# Reshaping a minibinder for a glutathione S-transferase, swap by swap

The target is a glutathione S-transferase family protein from Gammaproteobacteria: MSIRKITGKEPSLFKLYYYPNNANLAPHFLLHHLNADYELLLVDKKTNSQKSADYLRLNPAGRIPTLVVDDLVIFESPAICMHICELHPESNLMPALGSPQRPLFYQWLAFLNNTLQAELMVRYYPHRHTNEEATIPNIIAAQEDRIADVLSIINGQLEHNE

The starting design is a minibinder of 85 residues: SRLDEALDRVEARLESPPKLEPDDLLNGLELYAKVYRIRYAEDNPDKDPDEFNVDMLQGLMVGIPLVRAGRMTLEEFLEVMEETR

Structure prediction before any mutation:
Amino acid sequence: MSIRKITGKEPSLFKLYYYPNNANLAPHFLLHHLNADYELLLVDKKTNSQKSADYLRLNPAGRIPTLVVDDLVIFESPAICMHICELHPESNLMPALGSPQRPLFYQWLAFLNNTLQAELMVRYYPHRHTNEEATIPNIIAAQEDRIADVLSIINGQLEHNE
Amino acid sequence: SRLDEALDRVEARLESPPKLEPDDLLNGLELYAKVYRIRYAEDNPDKDPDEFNVDMLQGLMVGIPLVRAGRMTLEEFLEVMEETR
Repeated sequence: MSIRKITGKEPSLFKLYYYPNNANLAPHFLLHHLNADYELLLVDKKTNSQKSADYLRLNPAGRIPTLVVDDLVIFESPAICMHICELHPESNLMPALGSPQRPLFYQWLAFLNNTLQAELMVRYYPHRHTNEEATIPNIIAAQEDRIADVLSIINGQLEHNE
Repeated sequence: SRLDEALDRVEARLESPPKLEPDDLLNGLELYAKVYRIRYAEDNPDKDPDEFNVDMLQGLMVGIPLVRAGRMTLEEFLEVMEETR
């Protein structure tokens, strides 16, 4: 039986729209780690359900994931993760608001999603970036160099946090 | 190559735990699998994107540190991975 501490308000149910092996994994790890009350709702990419009218009403980008909690509908995996962390400040997963570490948390989250992820997408889906198959090896080689630079920055950060 | 070198440095940092405990060994092997999946996608560009999806790597960058910090067990990590397979 659920026990409410102070407010008496029932816990919110997180509805996470997902597809296997996709960007829903990060918020999924957080929901599980925090023992949140959540439900997983499949958006079947094999039947193009991410482009259905019902799903596009929730996520106009037609991408996975989307989180629905109470009246909030939110997409973009890093934004979803930040929101989950805001709702669970006792977890210490995100630095406190006003702390000098909070902007650095935003910086690294954006770096992973806007820099590393973008370079990886070009490396592993090069056909989306050329109409000529013969140029694909050149795209892959260039992206591997860029990814190596990005990973070197991440490795440097990990050494400092030891 | 520079990518291979950067991946090797990540692998080297992850390999230290396997020497200590059985749970540390399993954590190291899982981290290995994820790094090697980046390399395997490199070797298998015609694979079904849904089998190896670059988008999941960011989720692994949440789950793996939680396991290494002792805030999530390997069993819990695997339960999350299985819940959406």

The site is mostly helical. At the outset, the binder's helix 1 follows the target from E144 to E162, an acidic stretch studded with hydrophobic side chains. Helix 2 reaches target Y124, while helix 3 spans target N113 and Q117 on one side and a patch formed by L25, F29 and H33 on the other. Helix 4 also leans on that patch.

Each round makes a few swaps in the running best binder. All structures and binding changes here come from a prediction model, with nothing measured in the lab.

## Round 1: L3H + R71L + M81L

With L3H + R71L + M81L, predicted binding holds steady versus the running best.

In helix 1, L3 rests against target E144, I147 and A148, whereas the more polar histidine finds no lasting partner. Leucine at loop position 71 keeps the backbone hydrogen bond to target H33 but loses arginine's bond to the target S91 backbone. L81 covers target L25 and F29 just as methionine does. The pose shifts and helix 1 sheds further contacts, at no evident net cost. The starting design stays.

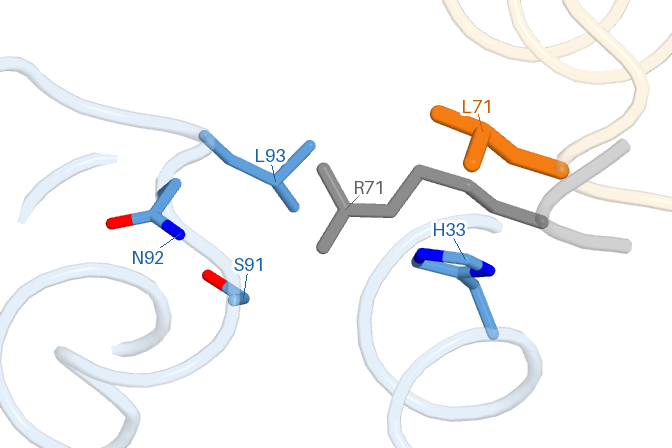
R71L beside target H33 and S91, with the old side chain in gray, the new one in orange and target residues in blue. Throughout, dashed lines are the polar contacts of just the one model drawn; only those that persist from model to model count as bonds in the text.

## Round 2: L7F + E30Y + A41L

In silico, the L7F + E30Y + A41L variant's affinity improves over the running best.

E30, in helix 2, has no stable partner, but tyrosine there reaches target P78 and L109. An aromatic ring suits those nonpolar residues better than a carboxylate, which may explain the gain, though the swap is not tested alone. L41 keeps alanine's contact with target Y124, and F7 only grazes target L151, where leucine sat more closely. Binder G59 also gains a backbone hydrogen bond with target A26. All three swaps carry forward.

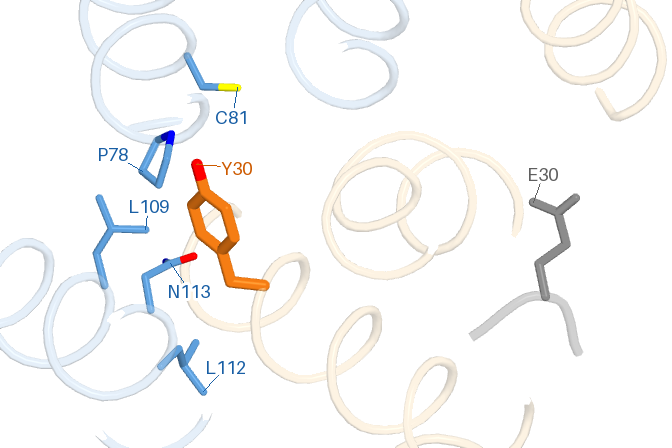
E30Y near target P78, L109 and N113, with the old binder laid onto the new pose.

## Round 3: P49L + E76H + F77M

By the model's reckoning, P49L + E76H + F77M is a far weaker binder than the running best.

The variant cannot be placed reliably, so only the old contacts offer clues. Loop residue P49 skims target Y124, and in helix 4, E76 skims target H32 while F77 lies against target F29. Losing proline's rigidity or the aromatic pairing could each be costly. The swaps are dropped.

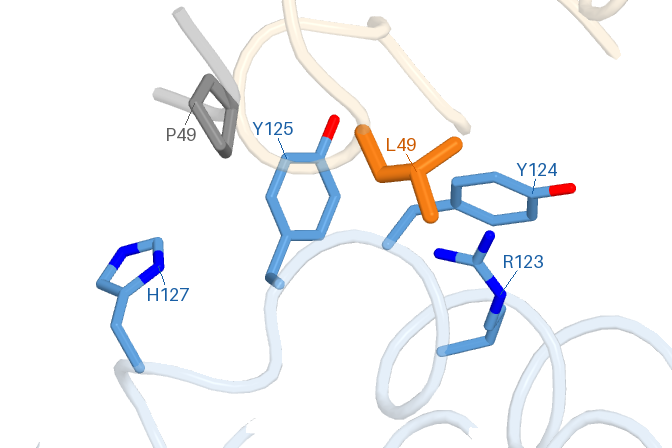
P49L near target Y124 and Y125, with the variant laid onto the earlier design's pose.

## Round 4: E76K + V80L

With E76K + V80L, predicted binding deteriorates sharply versus the running best.

V80 in helix 4 nestles among target H28, F29 and H32, where a longer leucine may not fit. E76K meanwhile reverses a charge at the edge of target H32. No trustworthy pose emerges to separate these explanations, and neither swap is kept.

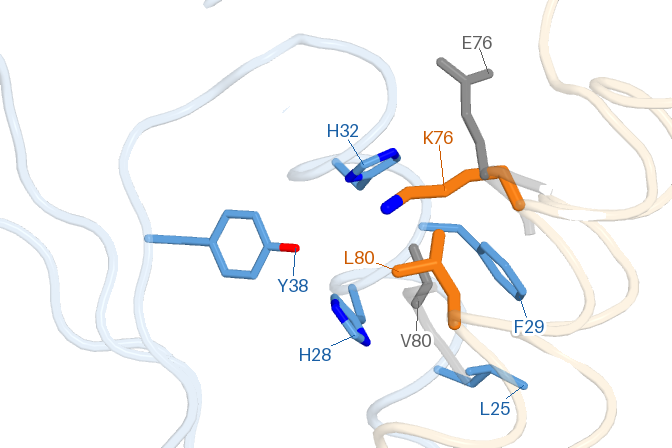
V80L and E76K with target H28, F29 and H32.

## Round 5: M56K + V62F

In silico, affinity rises above the running best for M56K + V62F.

Both sit in helix 3. V62 touches target A26, F29 and L30, while the larger phenylalanine keeps L30 and extends to target C81, F105 and L109. Lysine at 56 preserves methionine's contact with target N21, and binder R71 gains a hydrogen bond to the target N92 backbone. Filling a roomy hydrophobic space with the ring seems the likeliest benefit, although the lysine may contribute. The pair joins the running best.

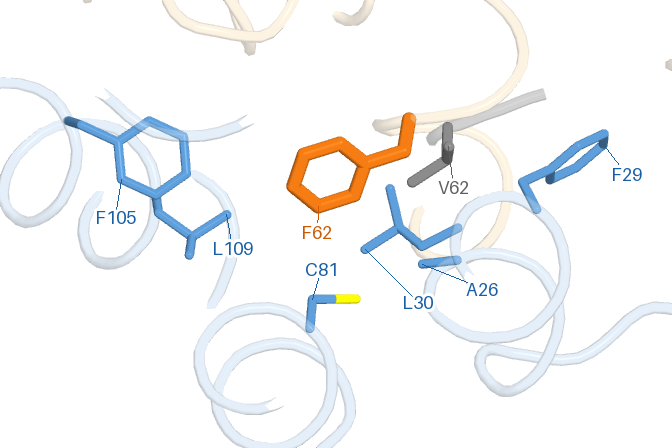
V62F among target L30, C81, F105 and L109.

## Round 6: V35K + D55E + L66F

The model rates V35K + D55E + L66F a much weaker binder than the running best.

Beforehand, V35 in helix 2 meets target L151. In helix 3, D55 lies against target N22 and shares a backbone hydrogen bond with target A23, while L66 touches target H33. The variant's placement is too uncertain to read. A charge beside a hydrophobic leucine is one suspect, and added bulk in helix 3 is another. All three are discarded.

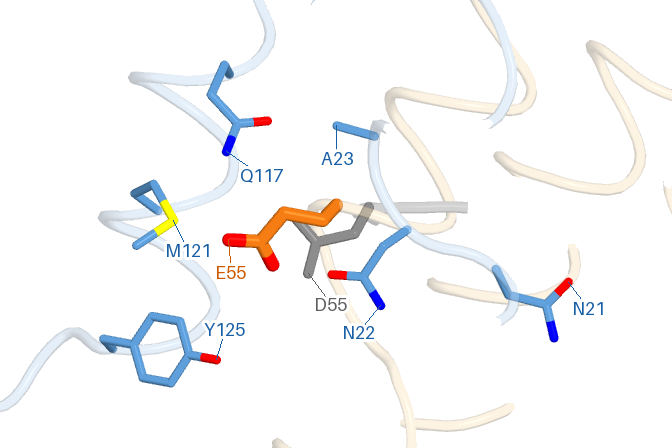
D55E beside target N21, N22 and A23.

## Round 7: Y32F + L66M

With Y32F + L66M, modelled binding stays level with the running best.

Y32 in helix 2 touches target L112 and L116, and phenylalanine lets those contacts go. Methionine at 66, flexible and similar in size to leucine, stays against target H33. This suggests that the tyrosine's contacts are dispensable here, unless the methionine offsets their loss. The running best is unchanged.

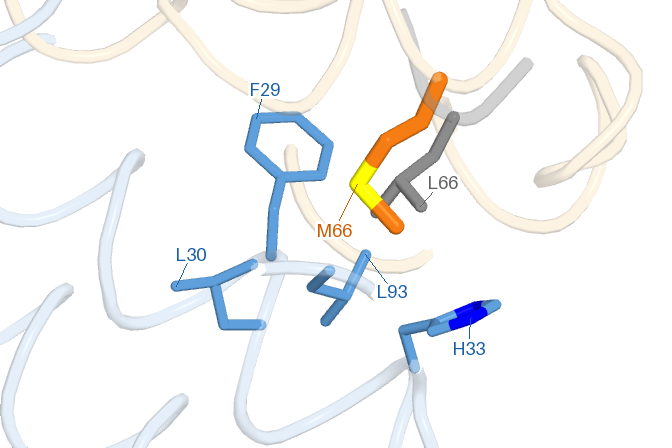
L66M near target F29, L30 and H33.

## Round 8: I38V + E79R

In silico, the I38V + E79R variant's affinity is on par with the running best.

Valine at 38 in helix 2 is one carbon smaller than isoleucine but still reaches target Y124. Position 79 in helix 4 only brushes target H32 with either charge, which probably explains why the reversal is tolerated. Neither swap is adopted.

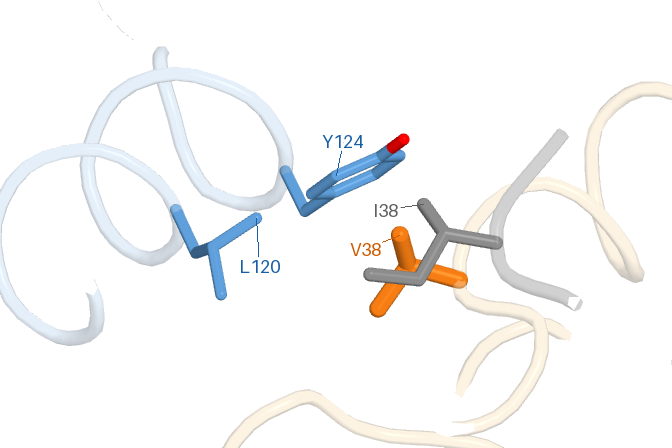
I38V with target L120 and Y124.

## Round 9: N27M + V80A

By the model's reckoning, N27M + V80A binds far more weakly than the running best.

N27 in helix 2 has no settled contact going in, whereas V80 sits among target H28, F29 and H32. The variant yields no dependable pose, but alanine would plausibly leave a gap there. Both a larger and a smaller residue at 80 have now accompanied steep losses, suggesting a snug fit, though each came with another swap. The pair is set aside.

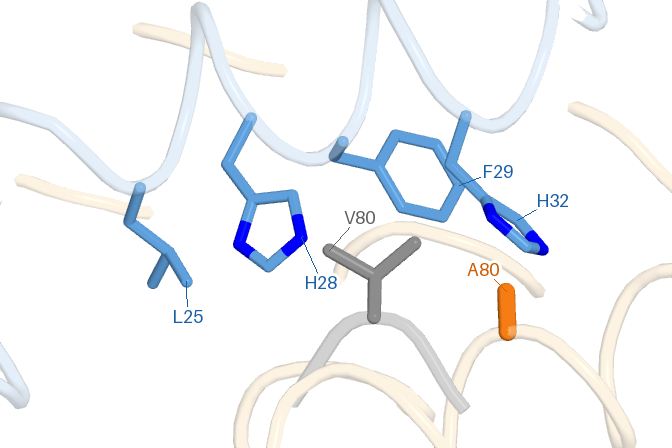
V80A facing target H28, F29 and H32.

## Round 10: G59D + F77Y

With G59D + F77Y, predicted binding falls far below the running best.

G59 in helix 3 comes close enough to target A26 for their backbones to hydrogen-bond, so there may be no room for an aspartate. F77Y adds a polar hydroxyl to the ring that meets target F29. Either could be responsible, and the model cannot settle on a placement. Both original residues stay.

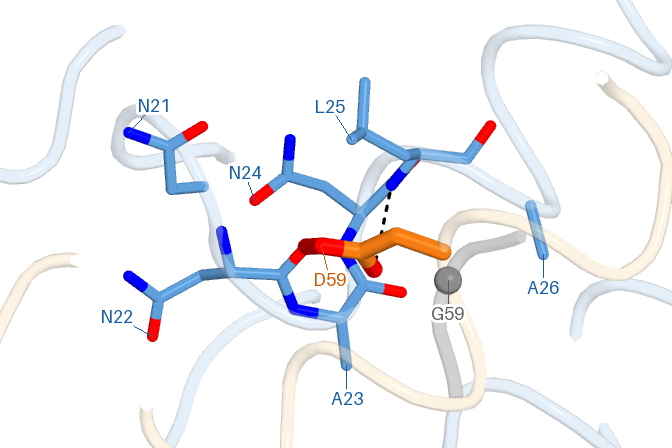
G59D beside the target stretch from N21 to A26.

## Round 11: L3N + Q58S

Computed affinity for L3N + Q58S roughly matches the running best.

Like histidine earlier, asparagine at 3 gives up leucine's contacts with target E144, I147 and A148. In helix 3, serine retains Q58's hydrogen bond to target N113 but no longer reaches target A23 or Q117. New contacts elsewhere, binder L25 with target L93 and binder R37 with target L151, may compensate. The swaps are not carried forward.

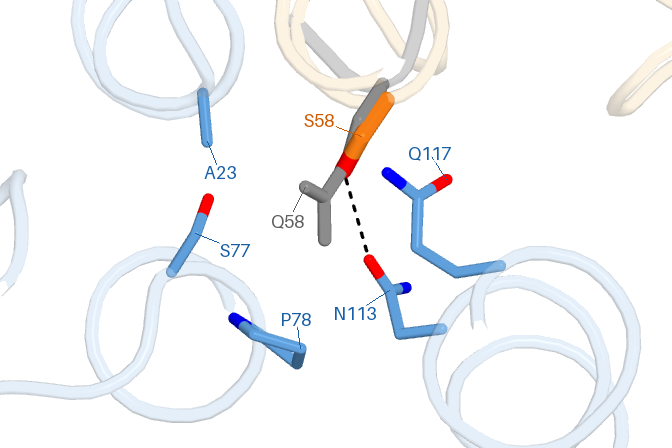
Q58S with target A23, N113 and Q117.

## Round 12: D23N + L26K

The model judges D23N + L26K a far weaker binder than the running best.

The contacts do not explain this. Loop position 23 has no regular partner in either form, and position 26 in helix 2 just grazes target N161 in both. Binder R71 loses its bond to the target N92 backbone, but other contacts appear. Both swaps make this corner more positive, which might matter. Neither is kept.

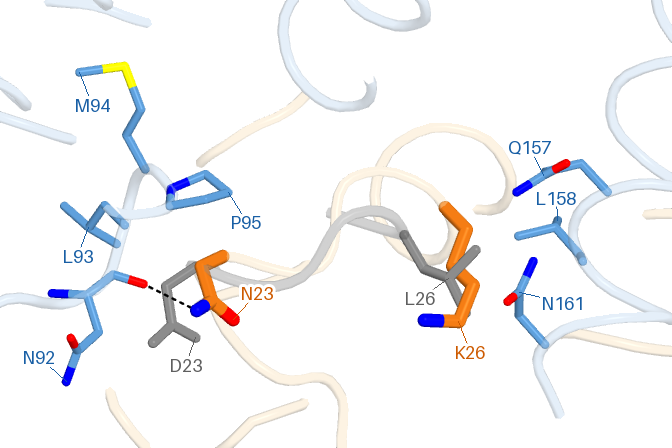
L26K and D23N with target L93, P95 and N161.

## Round 13: L3M + E42V + T84N

With L3M + E42V + T84N, predicted binding improves greatly over the running best.

At the end of helix 4, T84 touches target Y18. Asparagine instead settles against target P20 and L25 and hydrogen-bonds to the target N21 backbone, a natural role for an amide beside a loop. M3 keeps leucine's contacts with target E144 and I147, while V42 in helix 2 largely withdraws from target Y124.

The pose also shifts. Binder V10 gains target I154 and N155, and the binder K19 backbone bonds to target N161, while binder F52 and V54 lose contacts. The benefit may lie in this reseating as much as in any single side chain. All three swaps carry forward.

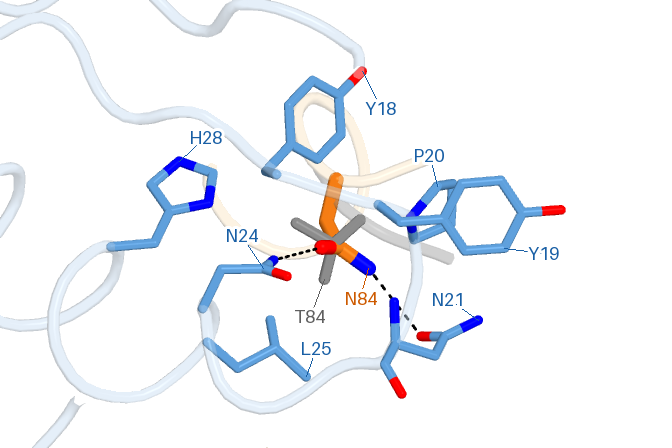
T84N among target Y18, P20, N21 and L25.

## Round 14: R13K + L41Y

In silico, the R13K + L41Y variant's affinity declines steeply relative to the running best.

R13 in helix 1 forms salt bridges with target E159 and E162. Lysine, lacking arginine's broad, forked tip, keeps the other contacts but loses E162. Tyrosine at 41 gives up leucine's hold on target Y124. The pose moves, undoing the recent contacts of binder V10 with target I154 and binder K19 with target N161. Either swap could drive that retreat, and both are dropped.

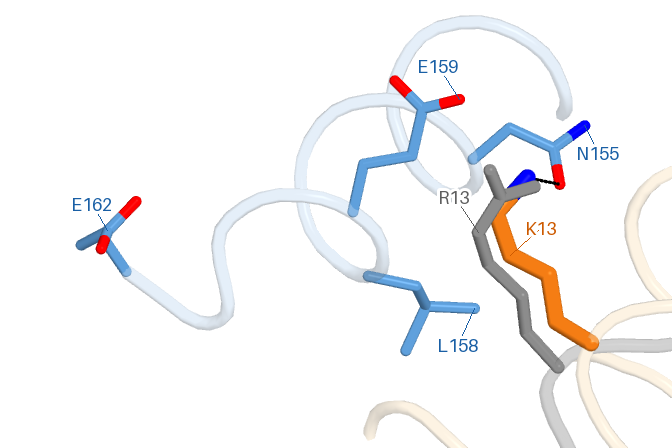
R13K with target N155, L158, E159 and E162.

## Round 15: P22A + N84L

By the model's reckoning, P22A + N84L is a much weaker binder than the running best.

Leucine at 84 finds target Y18, L25 and H28, but its side chain cannot replace the hydrogen bond to target N21. Position 22 makes only glancing contact either way, yet its loop neighbours suffer: binder K19 loses target N161, and binder L20 loses target W108 and Q157. Proline may hold that loop in shape, so the blame cannot be pinned on position 84 alone. The running best stands.

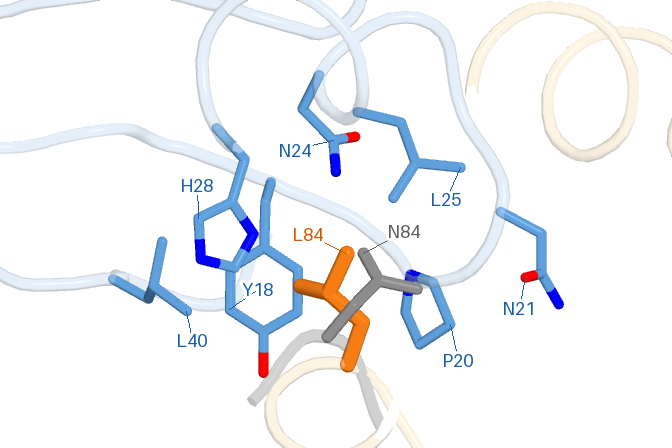
N84L among target Y18, N21, L25 and H28.

## Round 16: N27S + Q58E

With N27S + Q58E, predicted binding improves over the running best.

In the current pose, N27 lies against target F105, W108 and L109 and hydrogen-bonds to the target backbone. The smaller serine only brushes that surface. Position 58 now has no persistent contact as either glutamine or glutamate, so the direct contacts do not account for the gain. Nearby, binder P22 settles onto target Q101 and binder D24 onto target P95, perhaps because serine lets the loop approach. Both swaps are kept.

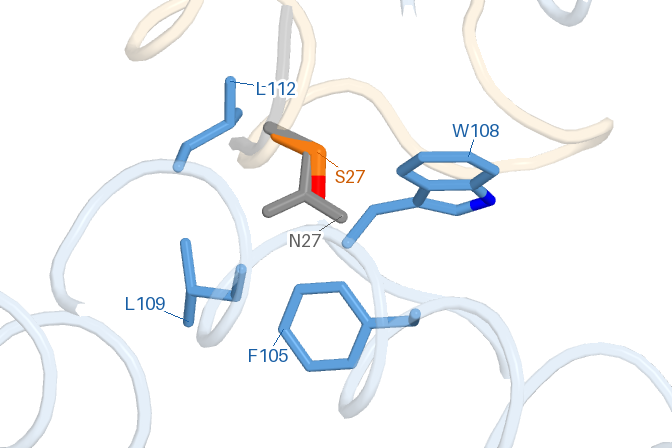
N27S beside target F105, W108, L109 and L112.

## The resulting design

The overall best carries L3M + L7F + N27S + E30Y + A41L + E42V + M56K + Q58E + V62F + T84N. It is predicted to bind far better than the start, with a confidently modelled interface.

Its sequence is: SRMDEAFDRVEARLESPPKLEPDDLLSGLYLYAKVYRIRYLVDNPDKDPDEFNVDKLEGLMFGIPLVRAGRMTLEEFLEVMEENR

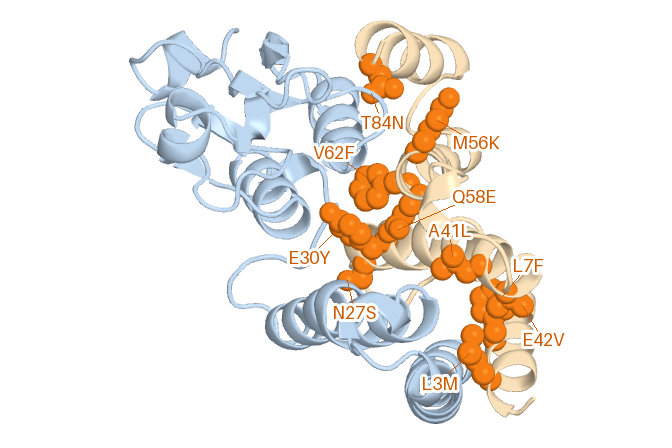
The whole final complex, with the target in pale blue, the binder in pale orange and side chains that differ from the start as orange spheres.

## What this target wants from a binder

Because swaps always come in groups, these preferences are inferences. Along the target's acidic stretch, the predictions favor arginines at binder positions 2 and 13, paired with target D145 and D149, and with E159 and E162, respectively. Between them, nonpolar residues at binder 6, 7 and 10 cover target L151.

In the middle, they favor a proline at binder 22, within a loop whose backbone bonds to target Q157 and N161. Hydrophobic surfaces appear to suit binder L26 against target C81 and F105, Y30 against target P78 and L109, and L41 against target Y124.

Around target F29, the predictions favor phenylalanines at binder 62 and 77 and a valine-sized residue at 80, with an asparagine at 84 to hydrogen-bond to target N21. Binder positions 3, 38, 58 and 79 look more forgiving.

The changes to avoid are those that accompany large predicted losses: new charges at binder 26, 35 or 59, resizing V80, replacing F77 or the prolines at 22 and 49, tyrosine at 41, and trading away the polar contacts of R13 or N84.